The target is a biotin attachment protein from Halobacteria.

Target sequence: MTAAIDSTAVWPDDAEDVDEGVVSNWFVREGGHVEAGETVCEIQIEKVSVDVPAPESGTLVERTVGENEEFRRGDVLGRIETES

Starting antibody Fv, numbered sequentially along each chain: VH: EVQLVQSGAEVKKPGESLKISCKGSGYDFTEHGIGWVRQMPGKGLEWMGIIFPDDSVIRYSPSFQGQVTISADKSITTAYLQWSSLKASDTAMYYCARRLFVTKESPDPLWGQGTLVTVSS VL: DIVMTQTPLSSPVTLGQPASISCRSSQSLVDSDGNSQLSWLQQRPGQPPRLLIYEASNRASGVPDRFSGSGAGTDFTLKISRVEAEDVGVYYCMQSYDLPLTFGGGTKVEIK

Modelled complex:
């Protein structure tokens, strides 16, 4: 089973007018293990940095948006194969 | 130029071993997994599994678990698919592929040219 | 595993006429961003697969606008508005919602 890493849940309330962000850092490589709630990447929205947690434990199988790449609010940032 | 280049066609007999290769170039090989896809003659595509070369983490399709070995050597940017004992039913074209989770943010899947494996008694 | 059911199996088409290919998944492919994780691939004779459509309806770079994808959730369609000789080959839908990745059985498009 696979779970998406979603940018919607982390979007700041005070950035409602902004619909773009940048992944500034990934802390986990493709193939790396993550625990639910662990910060997997950091995104920049205007002047605000936001940590993105893993929604599930498992293996990061896709870093959909790479470091220093732009994305739009709500985009899938990555994908985790969940532990079974 | 980003490429996946596969080893040449193979003609084998049942019971023989075989290791075919997929060499990635033009990108950081450790950034993305390399998947393997089988296509039996006249048939469709079947995903076999994926390896993440940095840590050698492997995920197999349940249909292929225990049937093949996927591996990689990141020092030469190469992934491998291997059989310890080939069967006639292993006759197929085998493709390696990168980034098959295709989205608007990652619209760049890449396929190798394929390796034809023929196993005949 | 997500089962992908593709019809028709074969689509012989007169040059310049349209073709329509259907794909149905055994479960919804809609991700948290509202997009369906469904791609269409073209495999010309003797060649590896080539991406045509991603996320159900977006054309990949370099794909002519006579190719269009539609649908969401579980039901998807690929259309070729006017089939050309270079469109001969086998077309596959592929889901990337869950592992293992799975493909439809393929539709052979050929000129009659």
């Amino acid at each position: 089973m696979t779970a998406a890493i979603d940018s919607t849940a982390v979007w700041p309330d005070d950035a409602e007018d902004v619909d773009e962000g940048v992944v500034s850092n990934w802390f986990v490589r493709e193939g790396g293990h993550v625990e639910a709630g662990e910060t997997v990447c950091e995104i920049q929205i205007e002047k605000v940095s936001v940590d993105v947690p893993a929604p599930e434990s498992g293996t990061l199988v896709e870093r959909t948006v790479g470091e220093n790449e732009e994305f739009r609010r709500g985009d899938v940032l990555g994908r985790i194969e969940t532990e079974s | 130029e980003v490429q996946l280049v596969q080893s040449g066609a193979e003609v084998k007999k049942p019971g023989e071993s075989l290791k075919i290769s997929c060499k990635g170039s033009g990108y950081d090989f450790t950034e993305h997994g390399i998947g393997w896809v089988r296509q039996m003659p006249g048939k469709g595509l079947e995903w076999m599994g994926i390896i993440f070369p940095d840590d050698s983490v492997i995920r197999y399709s349940p249909s292929f678990q225990g049937q093949v070995t996927i591996s990689a050597d990141k020092s030469i940017t190469t992934a491998y698919l291997q059989w310890s004992s080939l069967k006639a039913s292993d006759t197929a074209m085998y493709y390696c592929a990168r980034r098959l989770f295709v989205t608007k943010e990652s619209p760049d899947p890449l396929w190798g040219q394929g390796t034809l494996v023929t196993v005949s008694s | 595993d997500i089962v992908m059911t593709q019809t028709p199996l074969s689509s012989p088409v007169t040059l310049g006429q349209p073709a329509s290919i259907s794909c149905r998944s055994s479960q919804s492919l809609v991700d948290s961003d509202g997009n369906s994780q469904l791609s269409w691939l073209q495999q010309r004779p003797g060649q590896p697969p080539r991406l045509l459509i991603y996320e159900a309806s977006n054309r990949a770079s370099g794909v002519p606008d006579r190719f269009s994808g539609s649908g969401a959730g579980t039901d998807f369609t690929l259309k070729i508005s006017r089939v050309e000789a270079e469109d001969v080959g086998v077309y596959y839908c592929m889901q990337s919602y869950d592992l293992p990745l799975t493909f439809g059985g393929g539709t052979k498009v050929e000129i009659k």

All structures and outcomes here are computed rather than measured, with effects on binding inferred from the interfaces of predicted complexes.

## Step 1: VH Phe101

Problem: What does VH Phe101→Asn, in CDR-H3, do to the starting design?

Solution: Computed binding goes down sharply. The phenylalanine ring rests against target Val61, Glu62 and Arg79, whereas the asparagine variant cannot be placed reliably on the target. A small polar amide probably cannot cover the valine and the hydrocarbon stems of the two charged residues. Phenylalanine stays.

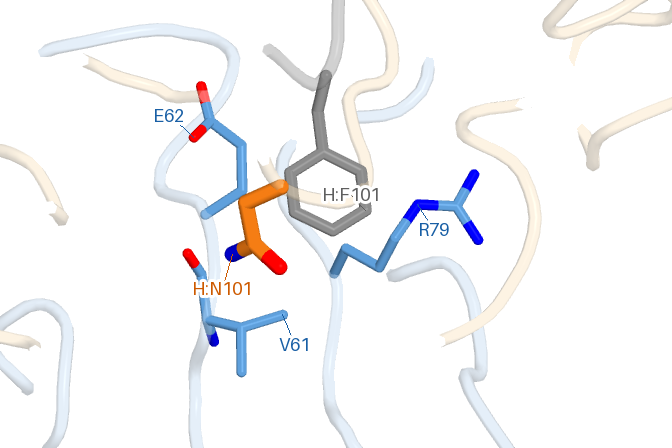
VH Phe101→Asn is overlaid on the earlier pose, with the old side chain gray, the new one orange, and target Val61, Glu62 and Arg79 blue. Dashes in these pictures mark polar contacts in a single prediction; the text counts only contacts that most of the models share.

## Step 2: VH Arg99

Problem: How does the starting design respond to VH Arg99→Gly, in the same loop?

Solution: Computed binding goes down by a wide margin. Arginine forms a salt bridge with target Glu62 and hydrogen bonds to the backbone of target Arg63 and Thr64. Glycine has no side chain to supply these links, which may explain why no dependable complex is predicted. The mutation is dropped.

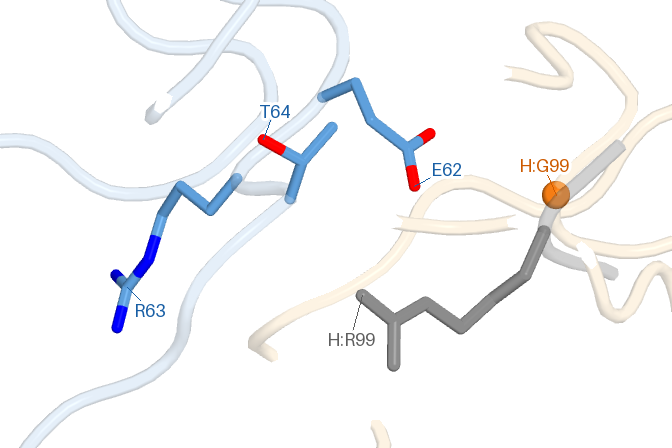
VH Arg99→Gly is shown beside target Glu62, Arg63 and Thr64.

## Step 3: VH Arg99 again

Problem: VH Arg99→Lys exchanges one positive side chain for another. What follows?

Solution: Again computed binding goes down steeply, and the antibody's placement is uncertain. Lysine could in principle pair with target Glu62, but its single amino group is probably less able than arginine's broad guanidinium to reach the Arg63 and Thr64 backbone as well. Charge alone seems insufficient, and arginine remains.

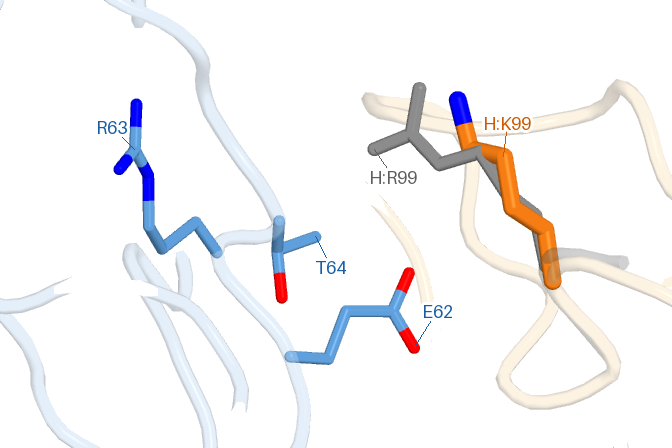
VH Arg99→Lys appears with target Glu62, Arg63 and Thr64.

## Step 4: VH Ser106

Problem: What happens when the starting design receives VH Ser106→Tyr in CDR-H3?

Solution: Computed binding goes down a long way. Serine only brushes target Glu62 and Thr64. Tyrosine grazes Thr64 alone, while neighboring VH Glu105 comes to rest on that same threonine. These small shifts do not explain so large a loss. Serine is retained.

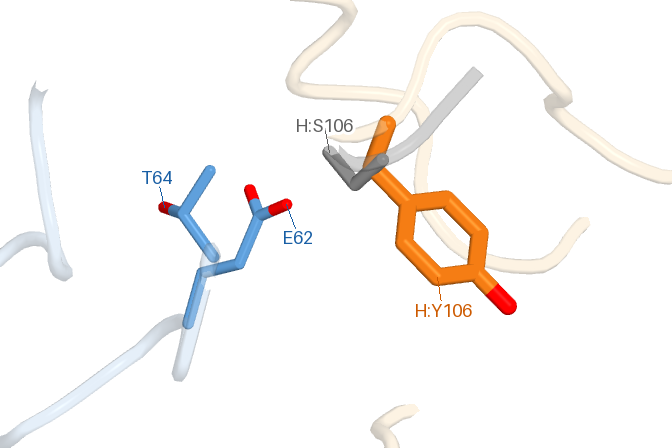
VH Ser106→Tyr is drawn near target Glu62 and Thr64.

## Step 5: VH Thr103

Problem: VH Thr103→Val replaces a hydroxyl with a methyl group in CDR-H3. Which way does the prediction move?

Solution: Computed binding goes down heavily. The threonine lies against target Thr64, and with valine no trustworthy binding arrangement emerges. Since the two side chains are similar in shape, the hydroxyl may matter for local polarity or loop conformation, although it shows no hydrogen bond to the target. The starting design is still the best design so far.

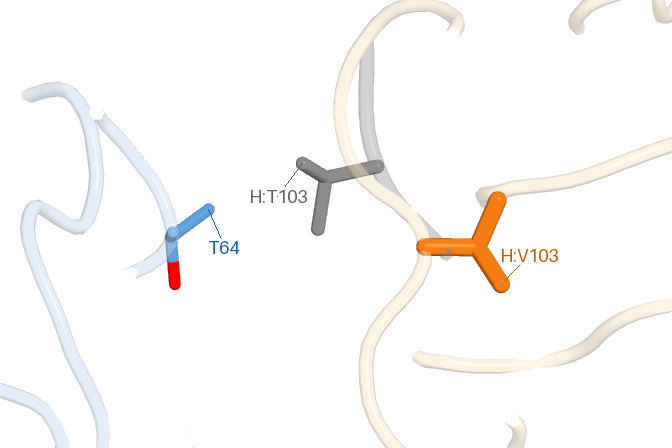
VH Thr103→Val is superimposed on the earlier pose beside target Thr64.

## Step 6: VH Glu105

Problem: What is the effect of reversing a CDR-H3 charge with VH Glu105→Arg?

Solution: Computed binding goes up. Glutamate lies against target Val65 and Asp75, bringing two negative charges together. Arginine keeps both contacts, forms a salt bridge with Asp75 and also reaches target Phe71. Turning repulsion into attraction, along with the added packing, apparently outweighs having positive target Arg72 nearby. The mutation is carried forward.

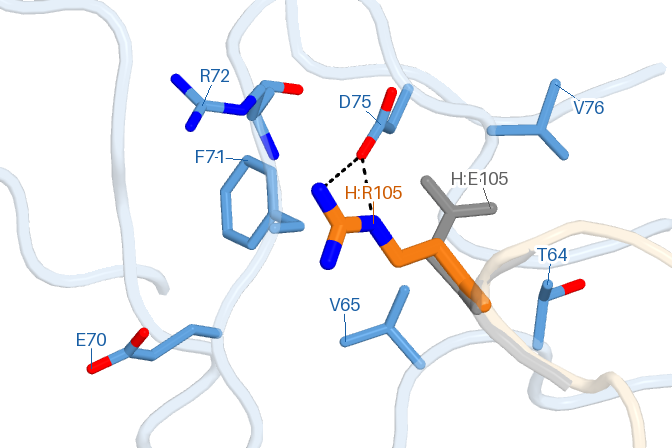
VH Glu105→Arg is shown among target residues including Val65, Phe71, Arg72 and Asp75.

## Step 7: VH Thr103 again

Problem: With VH Arg105 in place, what does VH Thr103→Leu do?

Solution: It sends computed binding far down. Threonine's contact with target Thr64 disappears, and leucine finds no lasting partner. VH Arg99 loses its hydrogen bond to the target Arg63 backbone, VH Arg105 loses its packing against target Val65 and Asp75, and VL Asp33 comes near the like-charged Asp75.

New contacts of VH Val102 with target Glu62 and VH Lys104 with target Thr64 do not compensate. Together with the valine result, this suggests that threonine supports the loop's fit in a way these nonpolar replacements cannot. It is kept.

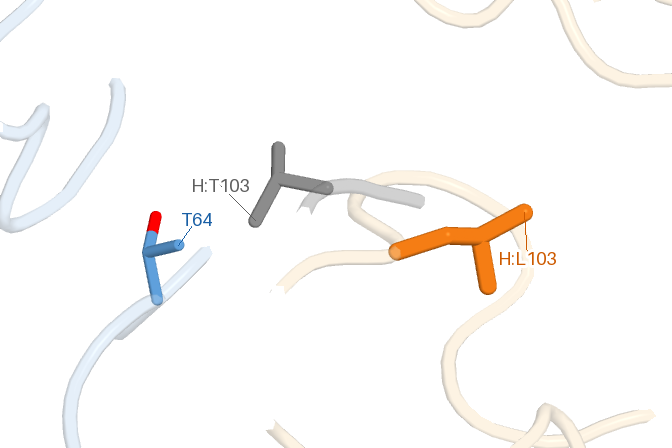
VH Thr103→Leu is seen next to target Thr64.

## Step 8: VL Asp33

Problem: How does VL Asp33→Gly, in CDR-L1, compare with the best design so far?

Solution: Computed binding goes down, though less than in the earlier losses. Aspartate sits against target Val76, while glycine only skims Gly74 and Val76. Reduced packing and perhaps a looser loop could account for the decline, so aspartate stays.

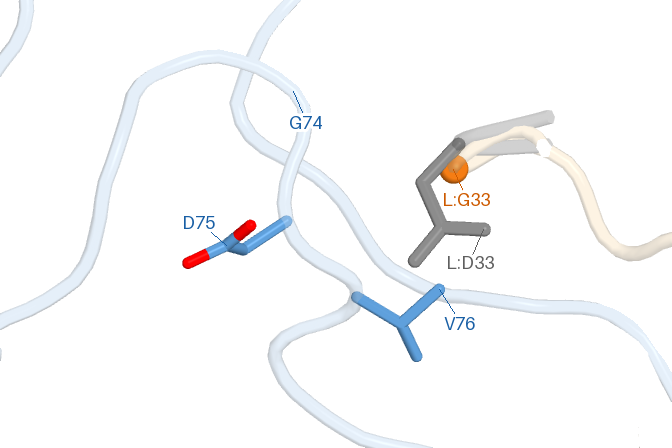
VL Asp33→Gly is pictured with target Gly74, Asp75 and Val76.

## Step 9: VL Leu99

Problem: VL Leu99→Tyr puts an aromatic ring into CDR-L3. What is the result?

Solution: Computed binding goes down greatly. Leucine leans on target Glu81, which also forms a salt bridge with VH Arg59. A longer, stiffer tyrosine might crowd this meeting point of the chains, but its complex is too uncertain to confirm that. Leucine is retained.

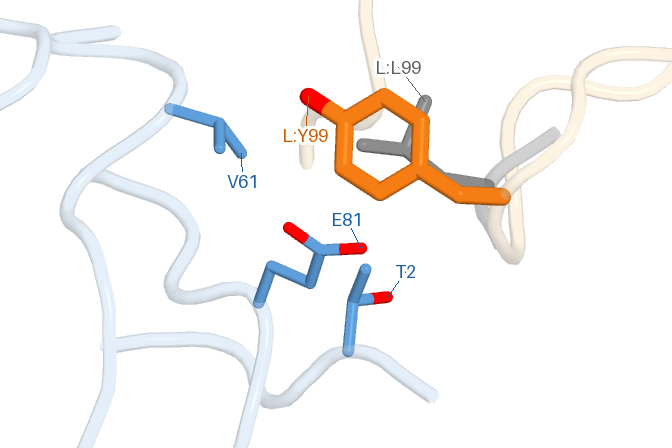
VL Leu99→Tyr is laid over the earlier pose near target Thr2, Val61 and Glu81.

## Step 10: VH His32

Problem: What comes of VH His32→Asn in CDR-H1?

Solution: With this mutation, computed binding goes down sharply. Histidine both hydrogen bonds to target Glu30 and presses against it, whereas the asparagine variant has no reliable docked position. Asparagine can form hydrogen bonds too, so the ring's reach and shape may be what is missing. Histidine remains.

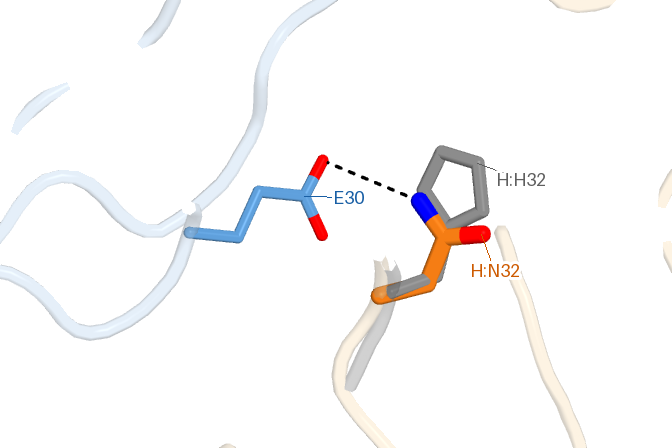
VH His32→Asn is shown alongside target Glu30.

## Step 11: VH Asp54

Problem: VH Asp54→Trp trades an acid for a large aromatic group in CDR-H2. How does the design fare?

Solution: Computed binding goes up. Aspartate touches target Arg29 and forms a salt bridge with it. Tryptophan gives up the bridge but keeps the contact, and its broad ring plausibly suits arginine's long stem and flat, positive tip. Neighboring VH Asp55 also gains packing against target Gly31 and a hydrogen bond to the target Gly32 backbone, which may contribute. VH Trp54 joins VH Arg105 in the best design so far.

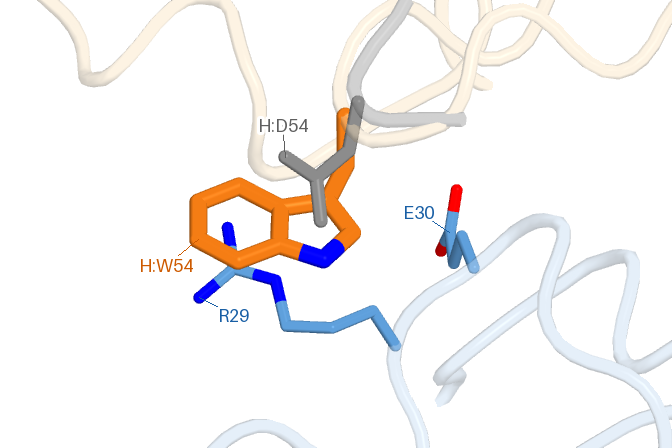
VH Asp54→Trp appears beside target Arg29 and Glu30.

## Step 12: VH Ser106 again

Problem: What does VH Ser106→Tyr do in a design carrying VH Trp54 and Arg105?

Solution: Here too, computed binding goes down steeply. Serine's light touches on target Glu62 and Thr64 give way to tyrosine packing against target Glu69. Meanwhile VH Arg105 loses target Val65 and Phe71, and VH Asp55 loses its bond to the target Gly32 backbone. In both settings tyrosine alters its neighbor's contacts, suggesting that its bulk disturbs the loop. Serine stays.

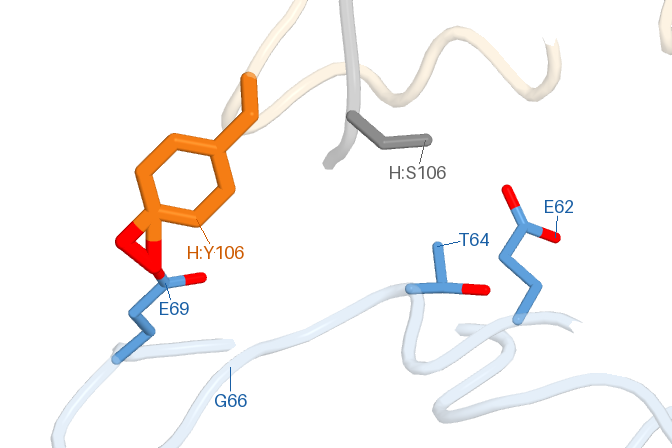
VH Ser106→Tyr is drawn with target Glu62, Thr64, Gly66 and Glu69.

## Step 13: VH Lys104

Problem: How does VH Lys104→Pro, in CDR-H3, affect the best design so far?

Solution: Computed binding goes down by a large amount. Lysine forms a salt bridge with target Asp75, while proline makes no consistent target contact. The bond from VH Asp55 to the target Gly32 backbone also goes. Proline removes a charge and constrains the backbone, and either effect could be responsible. The mutation is discarded.

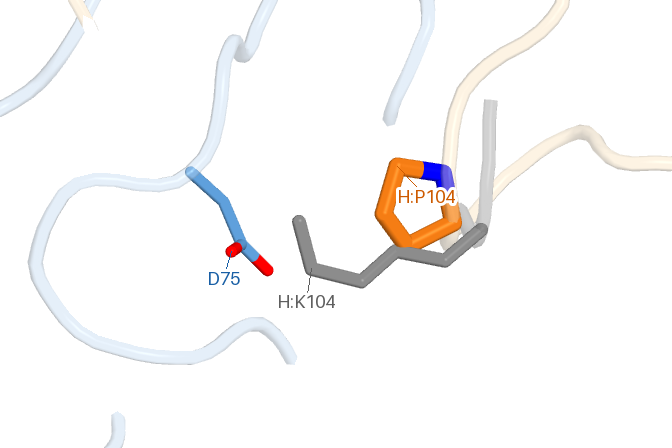
VH Lys104→Pro is shown near target Asp75.

## Step 14: VH Phe52

Problem: What follows from VH Phe52→Asn in CDR-H2?

Solution: The swap drives computed binding far down. Phenylalanine spans target Glu30, Gly31 and Val61, and the asparagine variant yields no convincing complex. A flat nonpolar ring likely covers the glycine backbone and nearby valine better than a short amide can. Phenylalanine is kept.

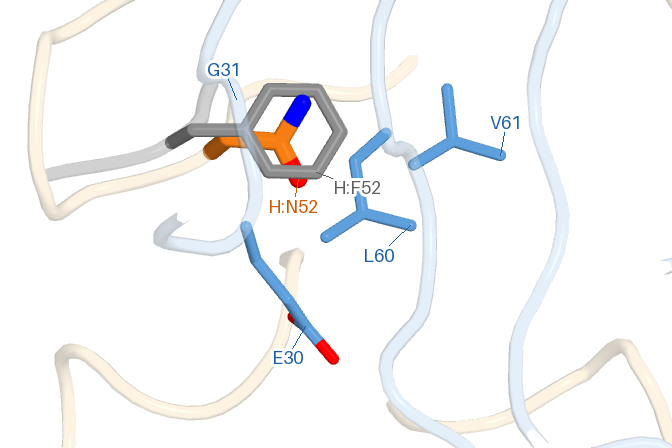
VH Phe52→Asn is pictured with target Glu30, Gly31, Leu60 and Val61.

## Step 15: VH His32 again

Problem: VH His32→Trp enlarges the ring at this CDR-H1 position. What happens?

Solution: Computed binding goes down heavily. Tryptophan still lies against target Glu30 but lacks histidine's hydrogen bond. Elsewhere, VH Asp55 and Arg99 lose their bonds to the backbone of target Gly32 and Arg63, respectively, and VH Phe101 loses target Val61. The larger ring may displace nearby loops. With asparagine also disfavored, histidine seems to offer a suitable mix of size and bonding geometry, and it stays.

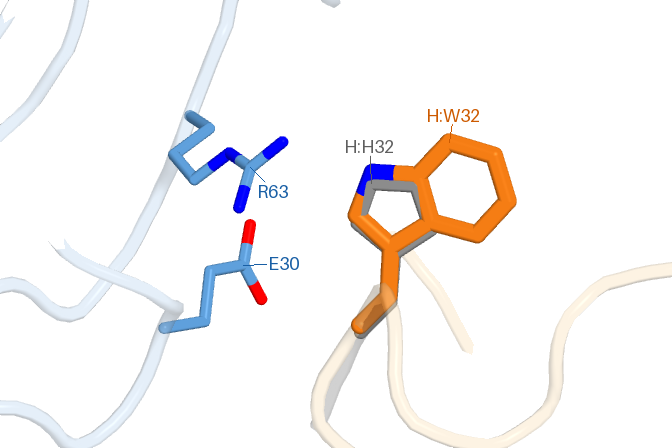
VH His32→Trp is seen with target Glu30 and Arg63.

## Step 16: VL Ser32

Problem: Which way does VL Ser32→Met, in CDR-L1, move the prediction?

Solution: Computed binding goes down a long way. Serine hydrogen bonds to target Asp6, whereas methionine simply rests against target Ala4 and Asp6. The added packing apparently cannot replace a polar partner for the carboxylate. Serine is retained.

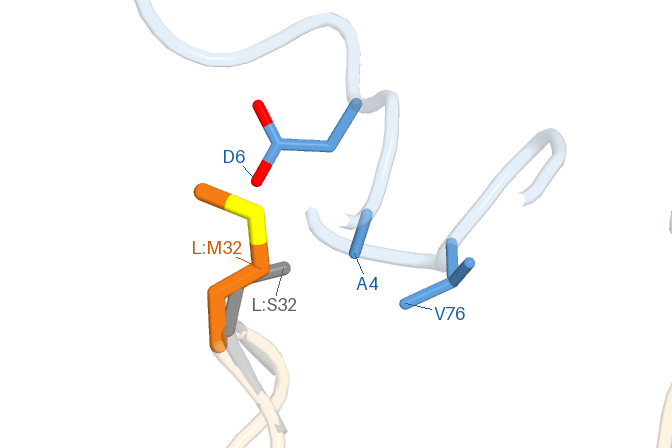
VL Ser32→Met appears near target Ala4, Asp6 and Val76.

## Step 17: VH Trp54

Problem: What is the effect of VH Trp54→Gly in CDR-H2?

Solution: Against the best design so far, computed binding goes down sharply. Tryptophan lies against target Arg29, which glycine hardly reaches. VH Arg99 also loses its bond to the target Thr64 backbone, and VH Arg105 its packing against target Asp75. This supports the idea that tryptophan contributes useful surface, beyond merely displacing the original aspartate. It remains in place.

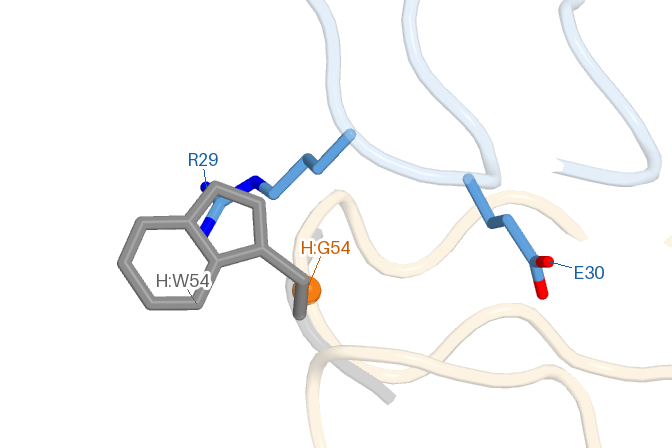
VH Trp54→Gly is drawn beside target Arg29 and Glu30.

## Step 18: VH Arg99 revisited

Problem: How does the design respond to VH Arg99→Thr in CDR-H3?

Solution: Computed binding goes down greatly, and the model settles on no reliable complex. Threonine is uncharged and probably too short to replace arginine's links to target Glu62 and the Arg63 and Thr64 backbone. Along with glycine and lysine, it points to a need for charge, reach and several hydrogen bond donors together. Arginine is kept.

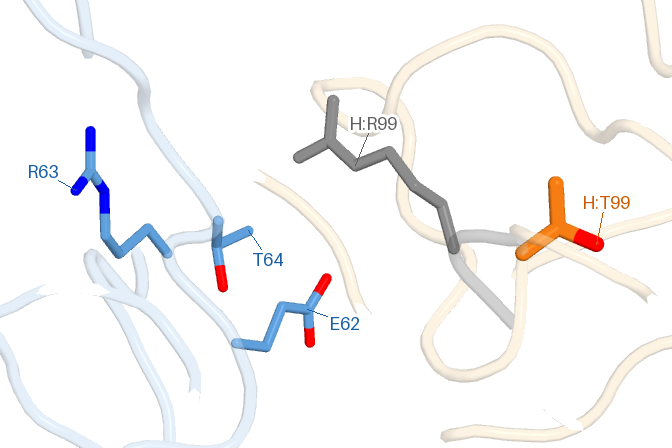
VH Arg99→Thr is shown with target Glu62, Arg63 and Thr64.

## What the target favors

The best design overall carries VH Asp54→Trp and VH Glu105→Arg, which together take computed binding far up from the start.

Final sequence: VH: EVQLVQSGAEVKKPGESLKISCKGSGYDFTEHGIGWVRQMPGKGLEWMGIIFPWDSVIRYSPSFQGQVTISADKSITTAYLQWSSLKASDTAMYYCARRLFVTKRSPDPLWGQGTLVTVSS VL: DIVMTQTPLSSPVTLGQPASISCRSSQSLVDSDGNSQLSWLQQRPGQPPRLLIYEASNRASGVPDRFSGSGAGTDFTLKISRVEAEDVGVYYCMQSYDLPLTFGGGTKVEIK

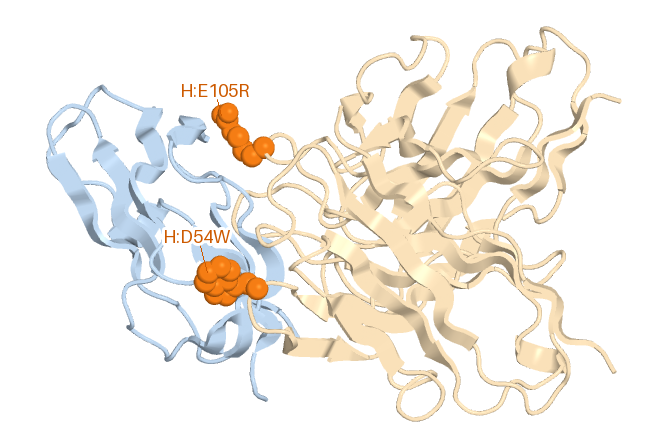
The whole final complex shows the target in pale blue and the antibody in pale orange, with the VH Trp54 and Arg105 side chains as orange spheres.

The predictions favor a CDR-H3 that meets the target's acids with positive charge: VH Arg99 at target Glu62 and the adjoining backbone, and VH Lys104 and Arg105 at target Asp75. They also favor aromatic packing, with VH Phe52 and Phe101 around target Val61 and VH Trp54 against target Arg29, where the ring is preferred even to a salt-bridging aspartate.

Around these, the models prefer hydrogen bonds from VH His32 to target Glu30 and from VL Ser32 to target Asp6, along with packing by VL Asp33 and Leu99. They disfavor an acid at VH position 105, proline at VH 104, small replacements for the aromatic rings, and valine or leucine at VH 103. Extra bulk is also best avoided at VH 32, VH 106, VL 32 and VL 99, where each larger side chain tried sends computed binding far down.